# Nanobody substitutions against a bacterial HEPN domain-containing protein

The target is a bacterial HEPN domain-containing protein.

Target sequence: MNKKVEPSVAEEWLKIARKDWQRIGRNLRAHDLEAGAFFLQQSLEKYLKAFLLSQEWKLRKIHELDALLDEALRHDPALEVFRDLCERVSGYYFAERYPPLGAFDLDPEDLREDLKAARSFVKTMFPDEKLGRS

Starting nanobody, numbered sequentially along its chain: QVQLVESGGGLVQAGGSLRLSCAASGSTSGISIMGWYRQAPGKQRELVAAINRDGDLLYGDFVKGRFTISRGNAKNTVYLQMNSLSVEDTAVYYCAAKTAVAPFRYKWYWGQGTQVTVSS

Structure prediction before any mutation:
Amino acid sequence: MNKKVEPSVAEEWLKIARKDWQRIGRNLRAHDLEAGAFFLQQSLEKYLKAFLLSQEWKLRKIHELDALLDEALRHDPALEVFRDLCERVSGYYFAERYPPLGAFDLDPEDLREDLKAARSFVKTMFPDEKLGRS
Amino acid sequence: QVQLVESGGGLVQAGGSLRLSCAASGSTSGISIMGWYRQAPGKQRELVAAINRDGDLLYGDFVKGRFTISRGNAKNTVYLQMNSLSVEDTAVYYCAAKTAVAPFRYKWYWGQGTQVTVSS
């Protein structure tokens, strides 16, 4: 084994996906639903990119979760059941960046359900990932 | 190397029930997800149900409430209980297993499939 083992590009993206995942909880505890929703989008984007990079995908500047999902389906068709989640969470990116659009109807219960589905999504991509369960 | 063998398919009347079984053999310790997919003629393969190592369940949207996946106690065996079957459920049903082959790398293994035919 070499003197040290460099993290793969996929592992680097996993690290930043985990950081954004933790920011969801921090913002929800601070009663900032919009920031929580934004970091949910950021975390899933990075998890999807980590998954794709682990399948030797070449990194692209794609932010739309449904576009990344289309790429991921080539490798794991089970992920198709998360299409509605991806479409909804992509909207959270716009909600934070464009407040008039995002000020509409962000429901704490909808975000809670999306977070539950997001945990399942991440565990489907990375079965050994530890996200905390309740 | 993982081998998957399905059983339990066949002909059933609409409204009826069927139970599919799948047994995994070979290098099964790395299996993280087992489940069922189906493919009807002219359609893409779609997820029916899956269960992970922790017992978390995942169902295709078309399946909610009618089908139940479960795991056998002693072996890497999964079952699919299919109730309230309709003609649209006619397909070849494949057992599948997702296995870690390296850190952050997974591979799906597939059975040969079992035919389920629902008559009206």

Every structure and effect described here is a prediction, and none rests on a binding measurement.

## Leucine 58 to isoleucine

What happens when the binder's leucine 58, in CDR2, becomes isoleucine? The variant scores below the start, which is kept. Leu58 packs against target Val81 and Phe82, whereas the variant cannot be placed confidently. Branching nearer the backbone may fit this hydrophobic patch less well.

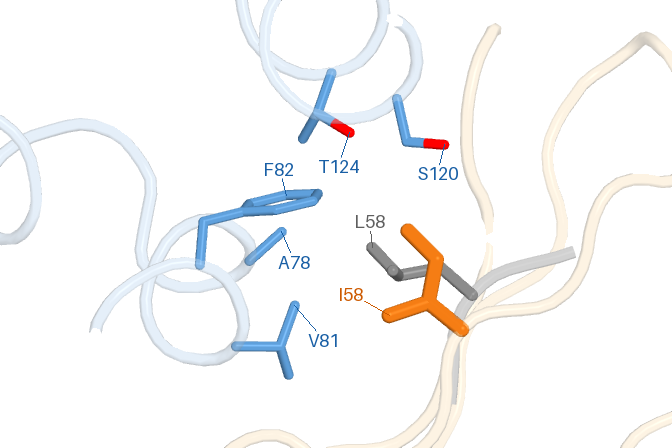
Leucine 58 to isoleucine near target Val81 and Phe82, with the old side chain gray, the new one orange and target residues blue. In every panel, a dashed line is a polar contact in that particular model; some don't hold up in repeat predictions, and the text doesn't count them.

## Arginine 53 to glutamine, phenylalanine 104 to alanine

How does the binder fare with glutamine for arginine 53 in CDR2 and alanine for phenylalanine 104 in CDR3? The pair is predicted to impair binding and is dropped. Arg53 forms a salt bridge with target Asp128, and Phe104 rests on target Glu11, Leu14 and Phe126. The new pose is uncertain, and losing either the charge or the ring could be responsible.

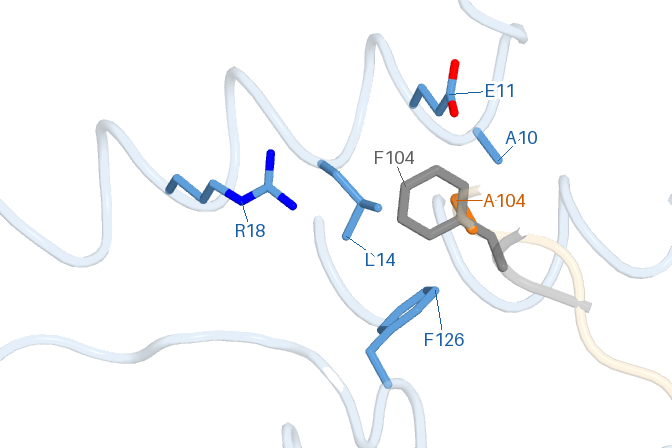
Phenylalanine 104 to alanine near target Glu11, Leu14 and Phe126.

## Phenylalanine 104 to isoleucine

And if phenylalanine 104 becomes isoleucine? This is predicted to improve binding, giving the best design so far. Ile104 keeps the ring's target partners and adds Ala10, although binder Arg105 loses its salt bridge to target Glu56. A compact, branched hydrophobic group may fit this surface better.

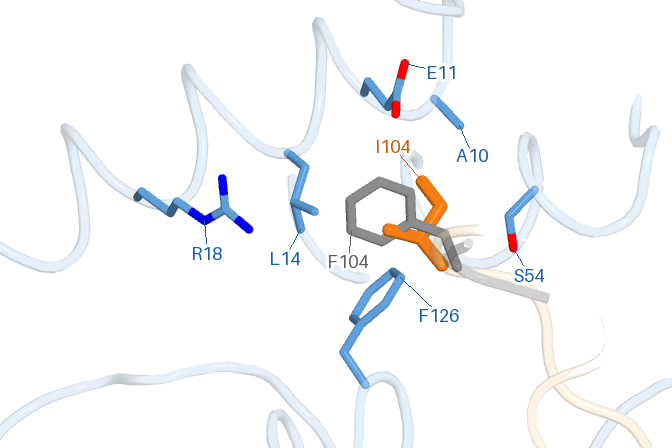
Phenylalanine 104 to isoleucine beside target Ala10, Glu11, Leu14 and Phe126.

## Lysine 98 to leucine

What does changing lysine 98 to leucine do in CDR3? It is predicted to be very damaging, so lysine stays. Lys98 pairs with target Asp76 and hydrogen-bonds to the backbone of target Thr124. Leucine can do neither, which may explain why no reliable pose emerges.

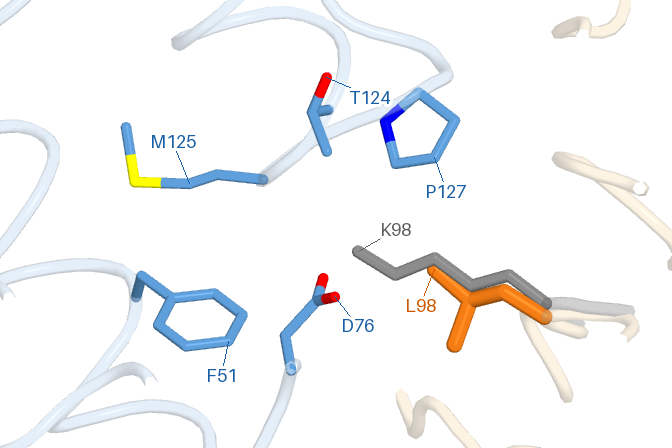
Lysine 98 to leucine, laid onto the earlier pose near target Asp76 and Thr124.

## Aspartate 56 to glycine

Suppose aspartate 56 in CDR2 becomes glycine: what follows? The variant scores far below the best design so far and is set aside, its placement uncertain. Glycine cannot keep the aspartate's salt bridge to target Lys123 and may also loosen the loop.

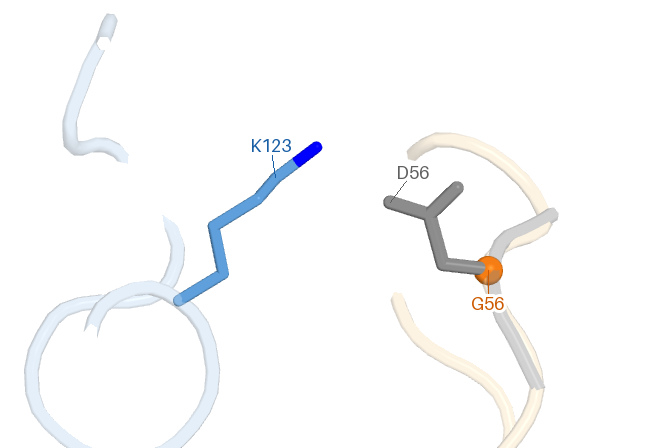
Aspartate 56 to glycine, overlaid on the earlier pose beside target Lys123.

## Isoleucine 33 to alanine, alanine 100 to leucine

What comes of changing isoleucine 33 to alanine in CDR1 and alanine 100 to leucine in CDR3? This step is predicted to be advantageous, and both substitutions are carried forward. Ala33 lies against target Pro127, as isoleucine does, while Leu100 only grazes target Asp128 from a position that had no steady contact.

Elsewhere, binder Ser32 gains a hydrogen bond to target Asp128, and binder Asp54 and Arg105 gain salt bridges to target Lys130 and Glu56, respectively. Binder Asp61 no longer sits near the like-charged target Asp84, although framework Tyr37 and Leu47 give up contacts. The binder may be settling differently, but neither substitution can be credited alone.

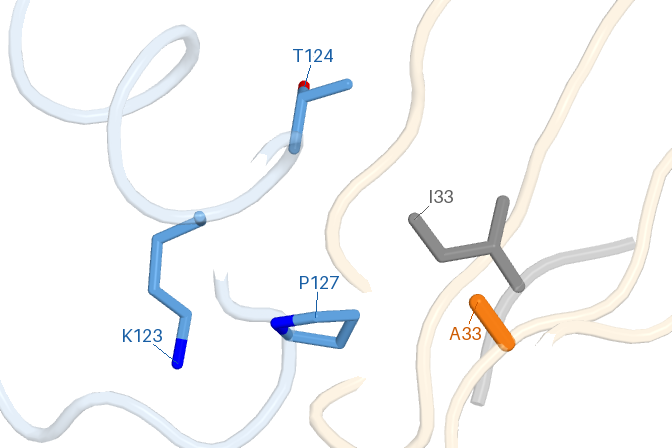
Isoleucine 33 to alanine near target Lys123, Thr124 and Pro127.

## Leucine 58 to phenylalanine, tyrosine 106 to phenylalanine

What if the binder's leucine 58 and tyrosine 106 both become phenylalanine? By the model, the variant is far less likely to bind, and it is discarded. Leu58 sits against target Val81, Phe82 and Thr124, while Tyr106 in CDR3 hydrogen-bonds to target Asp128. Without a dependable pose, crowding at 58 and the missing hydroxyl at 106 are both plausible causes.

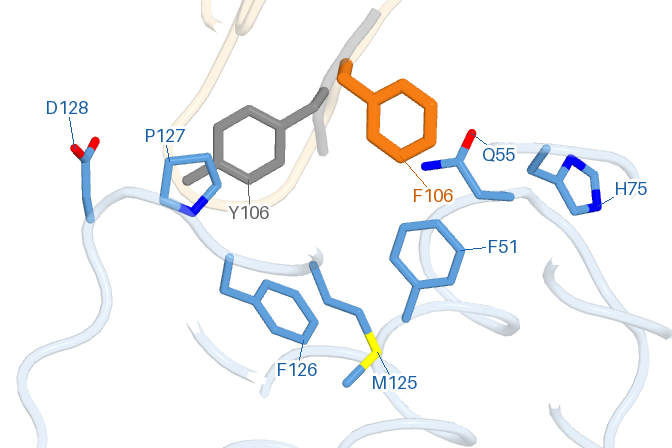
Tyrosine 106 to phenylalanine near target Phe126, Pro127 and Asp128.

## Aspartate 54 to glutamine, aspartate 56 to tyrosine

How does CDR2 respond when aspartate 54 becomes glutamine and aspartate 56 becomes tyrosine? The pair is predicted to be very harmful and is not kept. Both aspartates form salt bridges with target Lys123, and Asp54 also reaches target Lys130. The new contacts are unclear, but neutral side chains presumably forfeit this attraction.

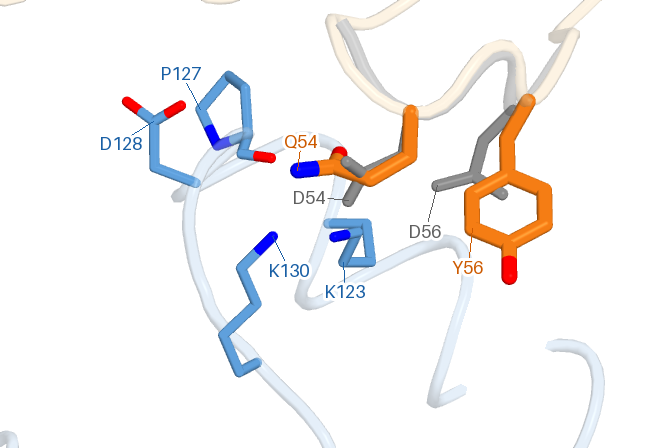
Aspartate 54 to glutamine and aspartate 56 to tyrosine, laid onto the earlier pose near target Lys123 and Lys130.

## Leucine 100 to aspartate, tryptophan 108 to serine

What about leucine 100 to aspartate with tryptophan 108 to serine, both in CDR3? This step scores far below the best design so far, which stands. Trp108 lies against target Asp76 and hydrogen-bonds to the backbone of target His75. The variant has no trustworthy pose: serine may leave a gap, or the new aspartate may repel target Asp128, which Leu100 brushes.

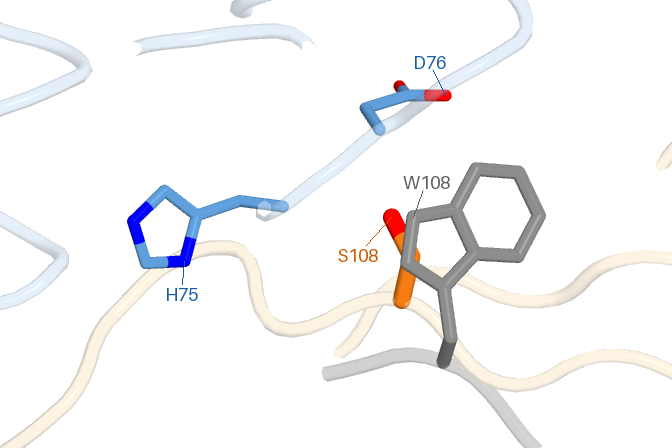
Tryptophan 108 to serine beside target His75 and Asp76.

## Arginine 105 to threonine

Where does changing arginine 105 to threonine in CDR3 lead? It scores above the best design so far and is adopted. The salt bridge to target Glu56 goes, and Thr105 only skims target Ser54 and Gln55. Binder Trp108 gains packing against target Phe51, while binder Lys98 and Ile104 lose some packing. These contacts do not clearly explain the gain.

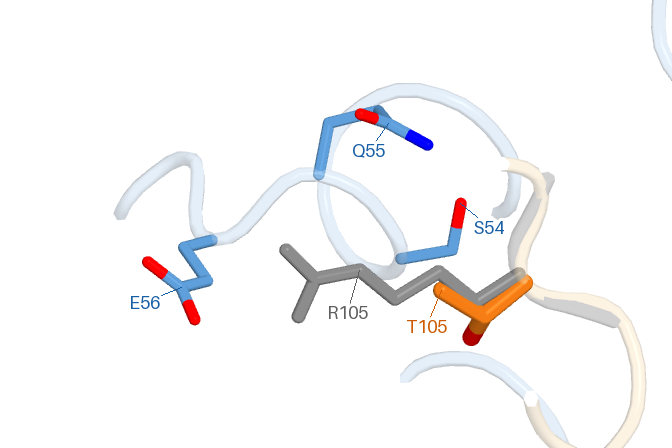
Arginine 105 to threonine near target Ser54, Gln55 and Glu56.

## Serine 32 to proline, asparagine 52 to tyrosine

What is the effect of serine 32 to proline in CDR1 with asparagine 52 to tyrosine in CDR2? Together they are predicted to impair binding, and neither is retained. Tyr52 packs against target Thr124 and Pro127, where asparagine made little contact. Pro32 still meets target Pro127 but lacks serine's hydrogen bond to target Asp128, and binder Asp54 loses target Lys130. The polar losses may outweigh the added packing.

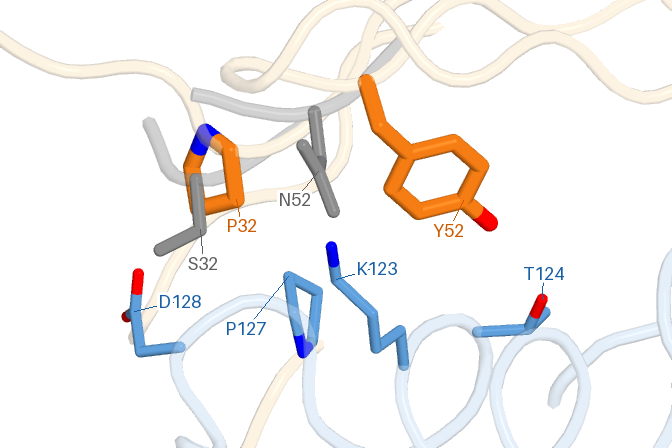
Serine 32 to proline and asparagine 52 to tyrosine near target Thr124, Pro127 and Asp128.

## Threonine 105 to asparagine, tyrosine 106 to phenylalanine

How do threonine 105 to asparagine and tyrosine 106 to phenylalanine fare together? They are predicted to be highly damaging and are dropped. Binder Thr105 hardly meets the target, whereas Tyr106 hydrogen-bonds to both the side chain and backbone of target Asp128. The hydroxyl is the likelier cause, though a paired change with an uncertain pose cannot establish that.

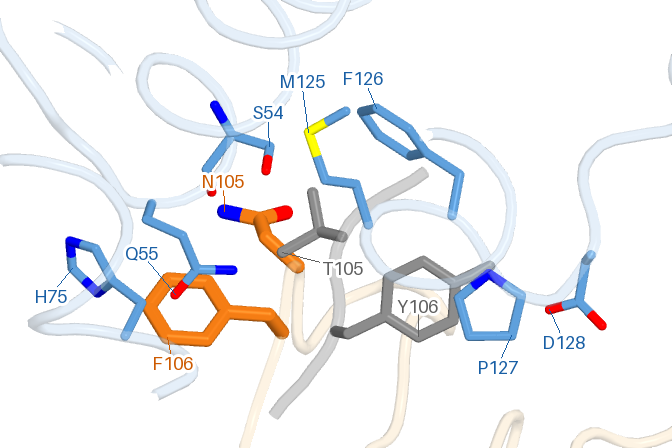
Threonine 105 to asparagine and tyrosine 106 to phenylalanine, overlaid on the earlier pose near target Gln55 and Asp128.

## Arginine 53 to lysine, tyrosine 59 to isoleucine

What if CDR2 carries lysine for arginine 53 and isoleucine for tyrosine 59? The model finds this variant less likely to bind, so it is left behind. Lys53 keeps the salt bridge to target Asp128, and position 59 still only brushes target Val81. The cost may be indirect, since binder Ser32, Ala33 and Asp54 lose their respective links to target Asp128, Pro127 and Lys130.

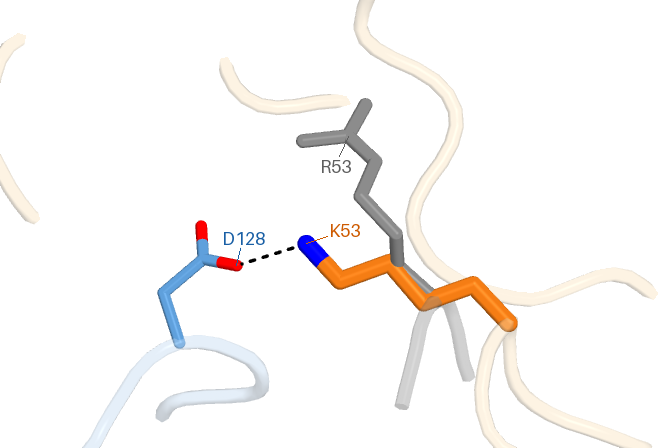
Arginine 53 to lysine beside target Asp128.

## Proline 103 to threonine

What happens when proline 103 in CDR3 becomes threonine? The substitution is predicted to be harmless, scoring about level with the best design so far, and proline stays. Thr103 packs against target Glu11, which proline scarcely reaches, but this contact seems to add little.

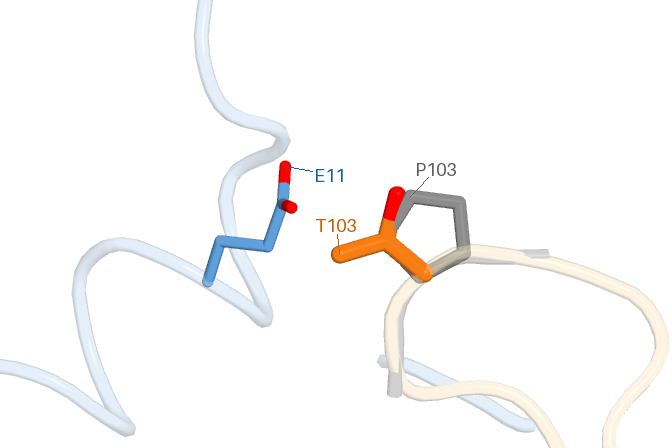
Proline 103 to threonine beside target Glu11.

## Serine 32 to asparagine

And if the binder's serine 32 becomes asparagine? This is predicted to be harmful, so serine remains. Asn32 preserves the contacts with target Pro127 and Asp128, yet binder Asp54 loses its salt bridge to target Lys130, and Asp56 its bridge to target Lys123. The larger side chain may displace the neighbouring loop.

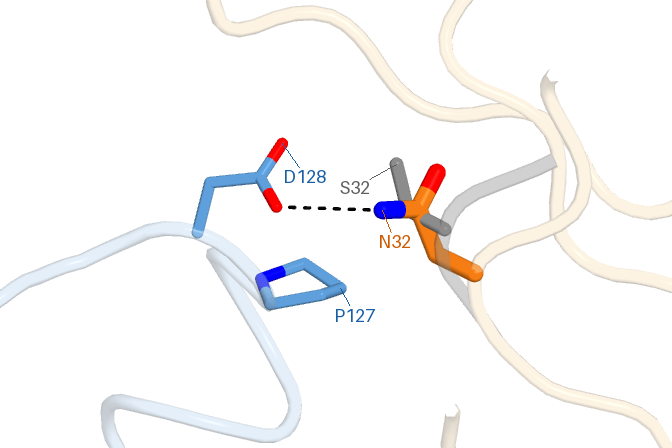
Serine 32 to asparagine near target Pro127 and Asp128.

## Tyrosine 106 to phenylalanine

What does tyrosine 106 to phenylalanine do alone? It scores far below the best design so far and is rejected. Binder Phe106 still rests on target Phe126 and Pro127 and keeps its backbone hydrogen bond to target Gln55, but the hydrogen bonds to target Asp128 vanish. This points to the hydroxyl, whose loss could also account for both paired steps containing this substitution.

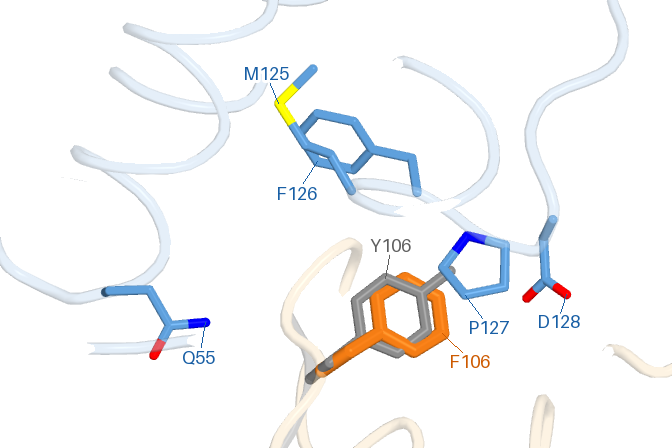
Tyrosine 106 to phenylalanine near target Gln55, Phe126, Pro127 and Asp128.

## The resulting design

The best design overall scores far above the start. It carries isoleucine 33 to alanine, alanine 100 to leucine, phenylalanine 104 to isoleucine and arginine 105 to threonine, and its interface is predicted with confidence.

Final sequence: QVQLVESGGGLVQAGGSLRLSCAASGSTSGISAMGWYRQAPGKQRELVAAINRDGDLLYGDFVKGRFTISRGNAKNTVYLQMNSLSVEDTAVYYCAAKTLVAPITYKWYWGQGTQVTVSS

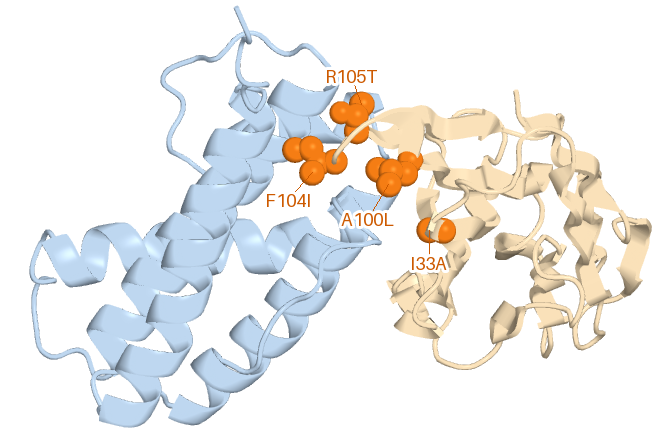
The whole final complex, with the target pale blue, the binder pale orange and side chains that differ from the start as orange spheres.

## What does this target want from a binder?

The predictions favor precise polar partners for the target's Lys123 to Lys130 stretch. Target Asp128 is met by the binder's Tyr106 hydroxyl, small Ser32 and positive Arg53, while the two target lysines suit aspartates at binder positions 54 and 56. Binder Lys98 supplies a positive charge for target Asp76, with Tyr37 and Trp108 alongside.

On the hydrophobic patches, shape appears to matter: the favored binder residues are leucine at 58 and isoleucine at 104. Alanine at 33 with leucine at 100 is favored as a pair, and threonine is preferred at 105 despite arginine's salt bridge.

The predictions argue most strongly against removing the hydroxyl at binder position 106, the positive charge at 98 or the acid at 56. They also discourage replacing Ser32 with a larger residue, even one that keeps its contacts.